Side-chain substitutions in a minibinder against an Actinomycetes HIT-like protein

The target is a HIT-like protein from Actinomycetes, and the sequence here may be just one domain of it. The site lies near its N-terminus, on a short helix and the neighbouring loops.

Target sequence: MADECLFCGIVSGVVPGVRVAEDAKTYAFMDINPASDGHLLVVPKRHSKDLLEIPADDLSAVTLTAQRIAHAVVTELGADGVNLLNCCGAHAWQTEFHFHFHVIPRYVNKSKDRLGLPWAPGIRGDLHAISALGNRLSHALA

Starting minibinder, 65 residues: KSAAEYYDDPRFDRIRELFETDPVIAEVFYTGDLTPEQEAQLREILTPGEFEALEEALEYIRAHR

Structure prediction before any mutation:
Amino acid sequence: MADECLFCGIVSGVVPGVRVAEDAKTYAFMDINPASDGHLLVVPKRHSKDLLEIPADDLSAVTLTAQRIAHAVVTELGADGVNLLNCCGAHAWQTEFHFHFHVIPRYVNKSKDRLGLPWAPGIRGDLHAISALGNRLSHALA
Amino acid sequence: KSAAEYYDDPRFDRIRELFETDPVIAEVFYTGDLTPEQEAQLREILTPGEFEALEEALEYIRAHR
């Protein structure tokens, strides 16, 4: 069950998609509900549910494929920038539980770009609370 | 089936091309559903084997969406 999903179907070819790139470990295809012109997805061929489960070798491979494609969207589509986005968990907007990076070309021209920011910048935090959380995380990662 | 098995199947060659060029094919894969009108239209342009492959893909989509 873990290796049957819509993205597994696209990788295997049982579900049609618009392929962008492929190598031994990775597959990239166009998003059919794009946030901007050229919005696409990069997935590992081996099924992993999310960022917390993906093996390190697969994560490295998909990250490098995403980087290559980011160069291509800048040079070939004239993107003014690129967002690389992973959604991990339903509360973080994950709707397909096969690990994927969104590669979202960004444009000054708003007719090509419909993506909004994921958080409101400029909200000042409480430094004592921030420091306490930072110390907890630093200790757990040591 | 592995990706190589599906990509080597002659039934999928033409469906993949039509997905990128034929608006009825694109629509049925977007929705995952096949109306009687769409079925009649696709049966006119697809071989019986190709239509069977399309139905298998739609069943896969419906089972996993």

At the start, binder helix 4 places Y60, I61 and H64 against a patch formed by target E4, C5, L6, G9, V14 and V15. Binder F19 and F29 meet target P16, binder Y30 reaches target I32 and N33, and the binder's N-terminal loop rests on target G13 and V14.

All the structures and outcomes below are a prediction model's assessment, and none is a laboratory measurement. Each candidate makes one substitution in the parent sequence, meaning the best binder design so far, and is compared with it.

1. F29L replaces a phenylalanine in binder helix 2 that rests against target P16. The candidate is predicted to bind more weakly, so F29 stays. The model cannot place this variant with confidence, which leaves no new contacts to interpret. Aromatic rings often stack well on proline, and leucine, though hydrophobic, may lack the flat face this contact needs.

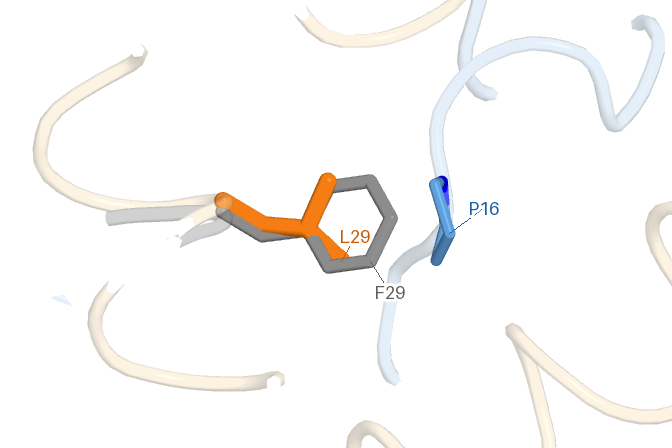
F29L beside target P16, with the old side chain in gray, the new one in orange and the target in blue. In every panel, a dashed line is a polar contact in that particular model; the description keeps to bonds found in a majority of the models.

2. F19Y adds a hydroxyl to the helix 1 ring that lies over target P16 and G17. Predicted affinity rises sharply, and this becomes the parent sequence. The tyrosine keeps both contacts and extends to target V18. Elsewhere, binder Y7 gains a hydrogen bond to the backbone of target I10, and binder H64 gains one to target E4. The longer side chain probably covers the loop better and may help seat the whole binder.

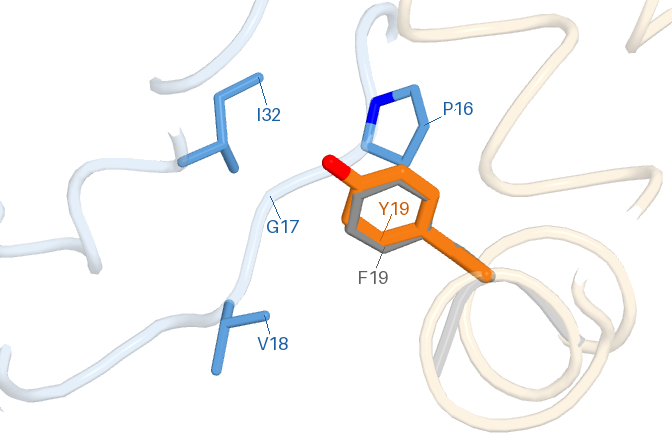
F19Y with target P16, G17, V18 and I32.

3. Binder Y60, in helix 4, sits against target C5, G9, V14 and V15 and hydrogen bonds to the backbone of C5 and G9. Y60F removes its hydroxyl. The candidate is far inferior by the score and is dropped. No reliable binding geometry emerges, but since only the hydroxyl differs, those backbone bonds are probably important for anchoring the ring.

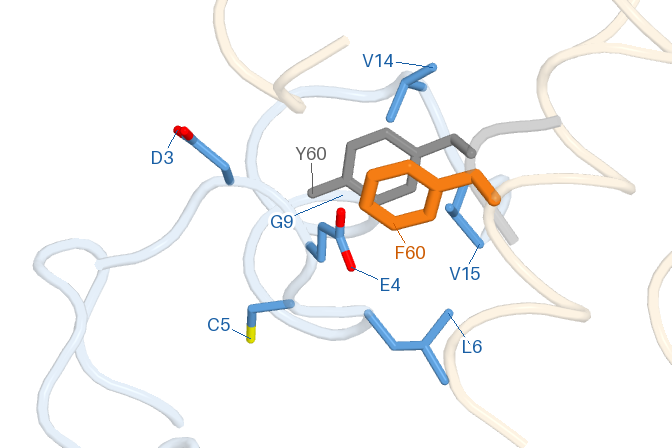
Y60F among target C5, G9, V14, V15 and their neighbours.

4. Y19W puts a larger ring where the binder's tyrosine covers target P16, G17 and V18. Predicted affinity is about the same, and Y19 is retained. Tryptophan holds those contacts and adds target I32. Binder A3 picks up target E4 and C8, while binder Y6 loses target S12 and G13 and binder Y7 loses its bond to target I10. The gains and losses may simply cancel.

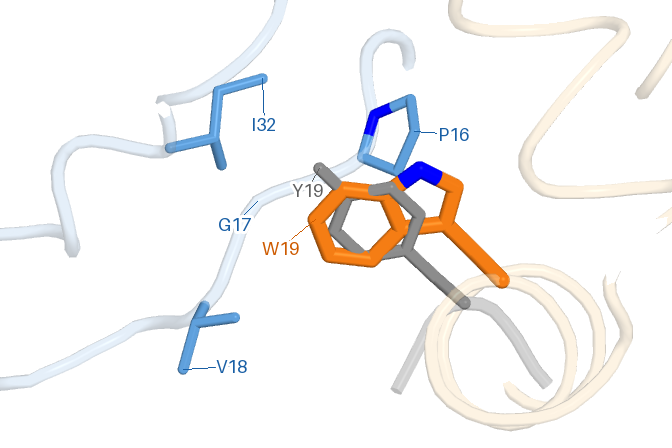
Y19W alongside target P16, G17, V18 and I32.

5. Y60L swaps in an aliphatic side chain for the tyrosine that bonds to the target backbone at C5 and G9 and touches V14 and V15. Predicted affinity is much lower, so the parent sequence stands. The model finds no convincing arrangement for the pair. Leucine has neither the hydroxyl nor the reach of tyrosine, and hydrophobicity alone seems insufficient here.

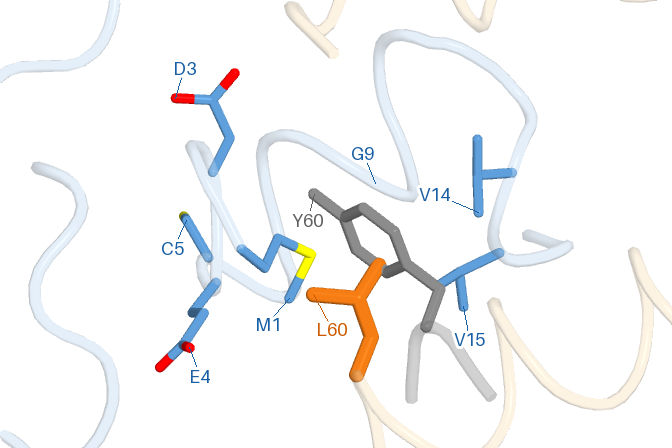
Y60L near target E4, C5, G9, V14 and V15.

6. A3L enlarges an alanine in the binder's N-terminal loop that only grazes target V11, S12 and G13. By the model, this candidate is far less likely to bind, and alanine stays. Its placement is too uncertain to read contacts from. One possibility is that the loop runs too close to the target to fit leucine, since light contact need not mean spare room.

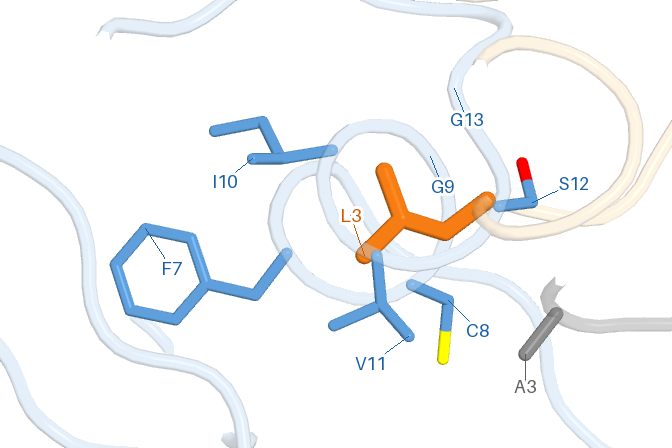
A3L laid onto the parent sequence's pose, with target residues F7 through G13.

7. Y7R changes a binder loop tyrosine that touches target S12 and G13 and hydrogen bonds to target Y27 and the I10 backbone. The candidate is predicted to bind more tightly and becomes the parent sequence. Arginine bonds to the backbone of target V11 and forms a salt bridge with target E22, which plausibly outweighs the nearby positive charge of target K45. Binder R16 also gains contact with target G13 as binder Y6 loses it.

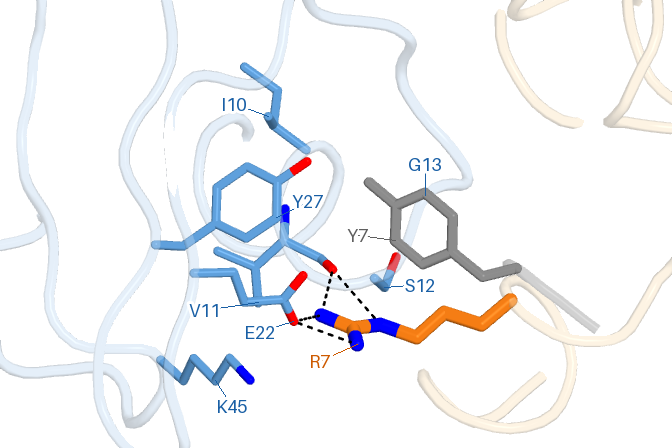
Y7R with target I10 through G13, E22, Y27 and K45.

8. E20M replaces a helix 1 glutamate lying against target V18. Predicted affinity rises, and the substitution is carried forward. Methionine touches the same valine, and a nonpolar chain is likely a better partner for it than a carboxylate. The N-terminal contacts shift too: binder A3 now meets target C8 and uses its backbone to hydrogen bond to target E4 and S12. Meanwhile, binder A3 and Y6 stop packing against target S12, and binder R7 loses its bond to target V11.

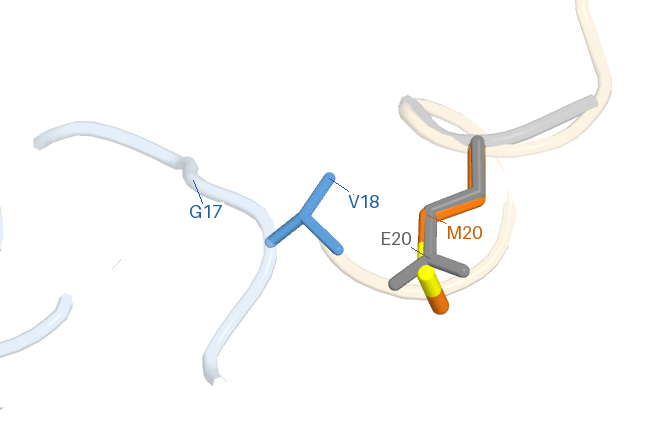
E20M next to target G17 and V18.

9. I61V trims one carbon from a helix 4 residue in contact with target L6 and V15. The score is essentially unchanged, and the parent sequence keeps isoleucine. Valine reaches both of the same partners, which suggests that the extra carbon contributes little.

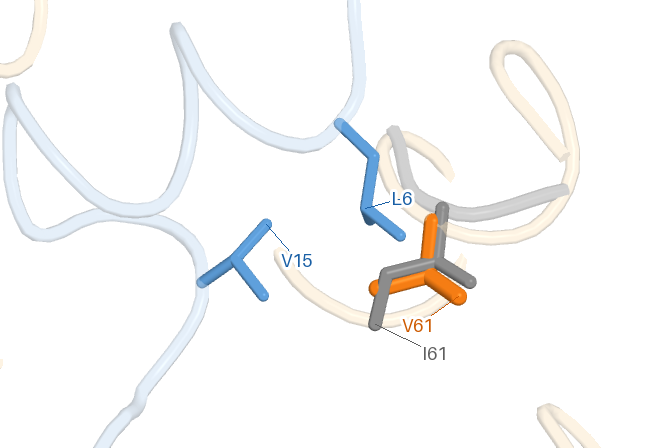
I61V with target L6 and V15.

10. F29H puts a smaller, more polar ring in place of the phenylalanine on target P16. Predicted affinity falls, and the candidate is set aside. Histidine still touches the proline, so the contacts alone do not explain the drop. Taken with F29L, it suggests a preference for a ring that is both flat and nonpolar.

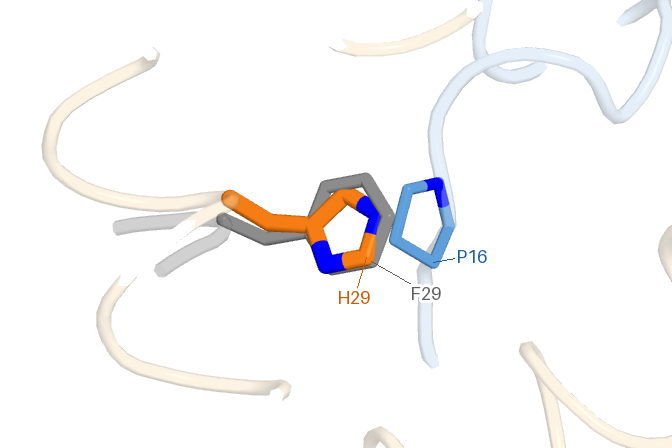
F29H beside target P16.

11. Y6F takes the hydroxyl off the binder loop tyrosine that leans on target V14. This candidate is predicted to bind much more weakly, so Y6 remains. The model gives no dependable pose for it. The hydroxyl has no hydrogen bond to the target in the parent sequence, so the cause is unclear, although it might help shape the binder's own loop.

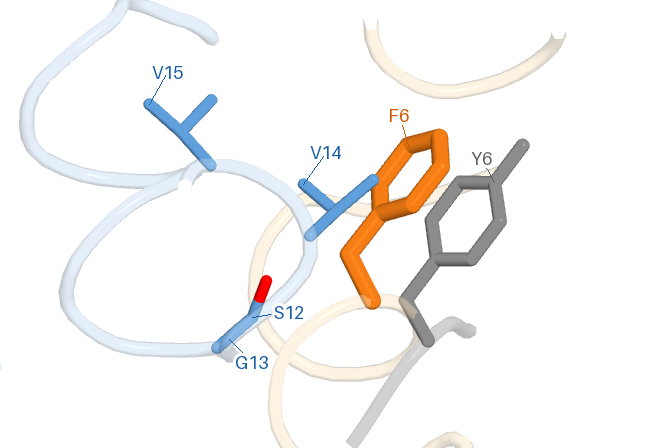
Y6F laid onto the parent sequence's pose, with target S12, G13, V14 and V15.

12. Near the end of helix 4, binder H64 lies against target E4, C5 and L6, and H64F makes that ring nonpolar. The result is far inferior by the score, and histidine is kept. Phenylalanine touches the same residues, so no lost contact accounts for this. A polar ring may be better suited to a position beside the carboxylate of target E4.

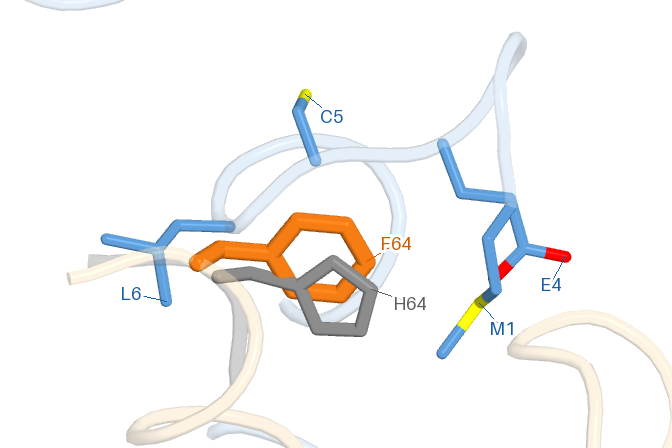
H64F with target M1, E4, C5 and L6.

13. Y60E introduces an acid in place of the tyrosine, which in this parent sequence hydrogen bonds to target E4 and the C5 backbone while contacting C5, G9, V14 and V15. Predicted affinity falls steeply, and Y60 stays. The complex cannot be modelled with confidence. Glutamate gives up the ring and its hydroxyl, and would presumably put a negative charge among nonpolar groups and near target E4.

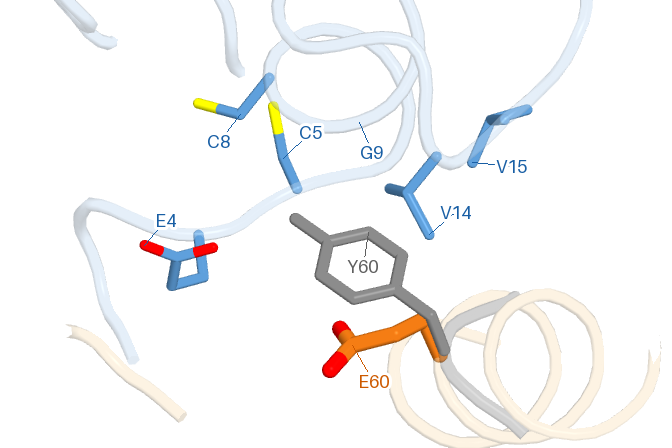
Y60E laid onto the parent sequence's pose, with target E4, C5, C8, G9, V14 and V15.

14. A57V adds bulk to a helix 4 alanine that touches target V14. The model rates the candidate much less likely to bind, and it is discarded. With no trustworthy pose, the reason is a guess: valine could hold the helix away from the target, and its beta-branched side chain also suits helices less well than alanine does.

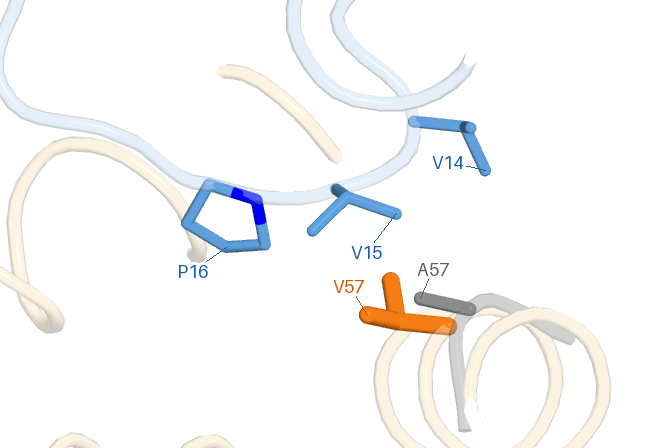
A57V near target V14, V15 and P16.

15. S2T adds a methyl group to a binder loop serine that only brushes target E4. Predicted affinity holds about level, so serine stays. Threonine makes fuller contact with that glutamate, but a small gain at a probably mobile chain end seems to count for little.

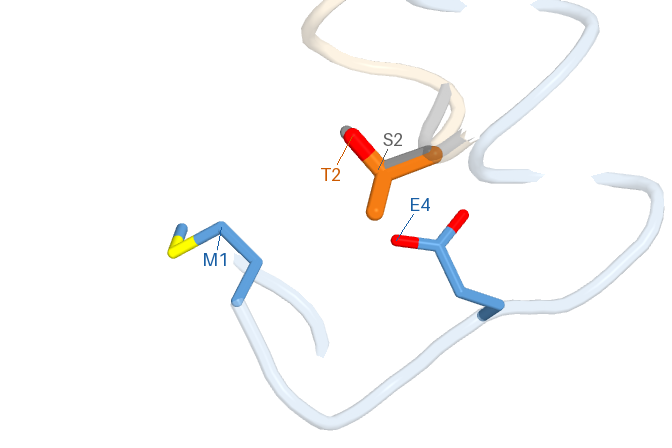
S2T with target M1 and E4.

16. A3Q lengthens the alanine that sits against target C8 and bonds through its backbone to target E4 and S12. Predicted affinity is lower, and the parent sequence is unchanged. Glutamine rests on target S12 but loses the C8 contact and both bonds. Binder R7 and Y60 gain hydrogen bonds to the target backbone at S12 and G9, respectively, which apparently do not make up for the altered fit of the loop.

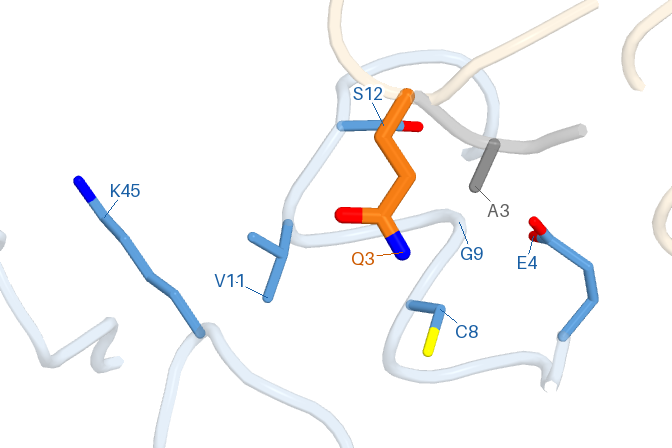
A3Q among target E4, C8, G9, V11, S12 and K45.

17. S2N puts an amide in place of the serine at the fringe of target E4. The candidate is about equal by the score and is not carried forward. Asparagine lies against the glutamate much as threonine did, which supports the idea that this position tolerates small polar residues.

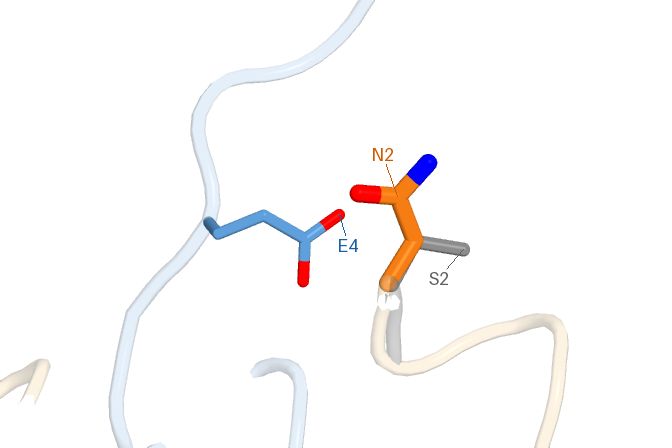
S2N beside target E4.

18. F12Y adds a hydroxyl to a helix 1 phenylalanine that contacts target V14. The candidate is predicted to bind more weakly, so F12 is kept. Tyrosine still meets the valine, but binder A3 loses target C8 and its bonds to target E4 and S12. Instead, binder A3 and Y6 rest on target S12, and binder R7 bonds to the target V11 backbone. The hydroxyl may fit poorly in this nonpolar spot and nudge the loop.

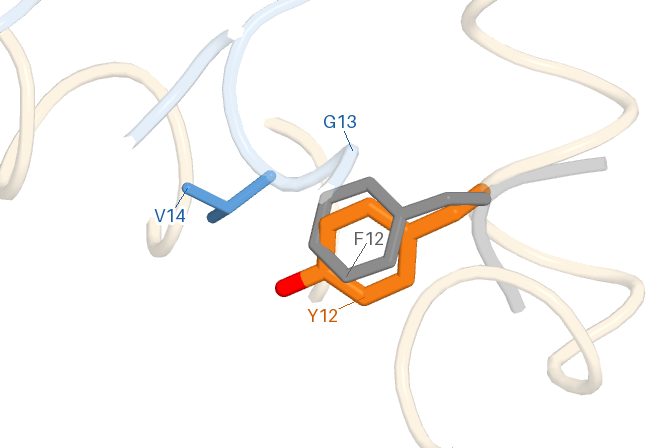
F12Y with target G13 and V14.

19. A3I places a branched hydrophobic residue at the alanine that touches target C8 and bonds to target E4 and S12. Predicted affinity falls a long way, and alanine is retained. Isoleucine contacts all of those residues but loses the backbone hydrogen bonds, and binder Y60 loses its bond to target E4. Binder R7 gains bonds to target V11 and S12 and a salt bridge with target E22, seemingly without compensating. As with leucine and glutamine, bulk probably keeps the loop from lying close.

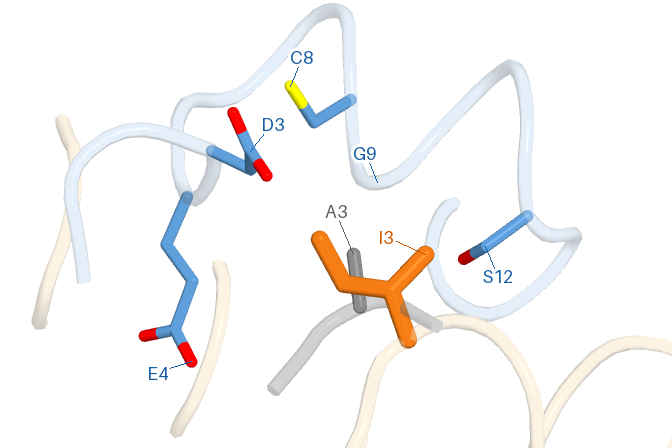
A3I near target D3, E4, C8, G9 and S12.

The best design overall is candidate 8, which carries Y7R/F19Y/E20M. It is predicted to bind much more tightly than the start, and its interface is modelled with confidence.

Final sequence: KSAAEYRDDPRFDRIRELYMTDPVIAEVFYTGDLTPEQEAQLREILTPGEFEALEEALEYIRAHR

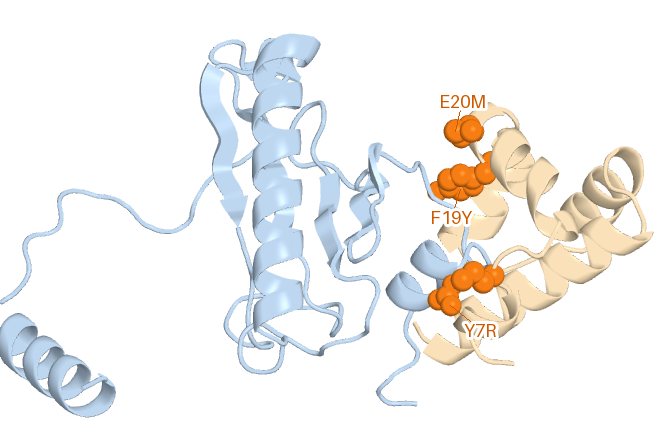
The final complex, with the target in pale blue, the binder in pale orange and the Y7R/F19Y/E20M side chains as orange spheres.

Against this target, the predictions favor an interface built around tyrosine at binder position 60, with its ring against target G9, V14 and V15 and its hydroxyl bonded to the C5 backbone. Phenylalanine, leucine and glutamate are all strongly disfavored there. On the same helix, they favor a small alanine at 57, isoleucine or valine at 61, and histidine over phenylalanine at 64.

Along target P16 to V18, the model prefers tyrosine or tryptophan at binder position 19, methionine over glutamate at 20, and phenylalanine at 29. Binder Y30 maintains contact with target I32 and N33, though no substitution tests it. Around target V14, the preference is for binder Y6 and F12, so tyrosine and phenylalanine should not be treated as interchangeable.

In the binder's N-terminal loop, the predictions favor arginine at 7, within reach of target E22, and alanine at 3, while position 2 accepts serine, threonine or asparagine. The changes to avoid most, for predicted affinity, are added bulk at 3 or 57, loss of the tyrosine hydroxyl at 6 or 60, and phenylalanine at 64.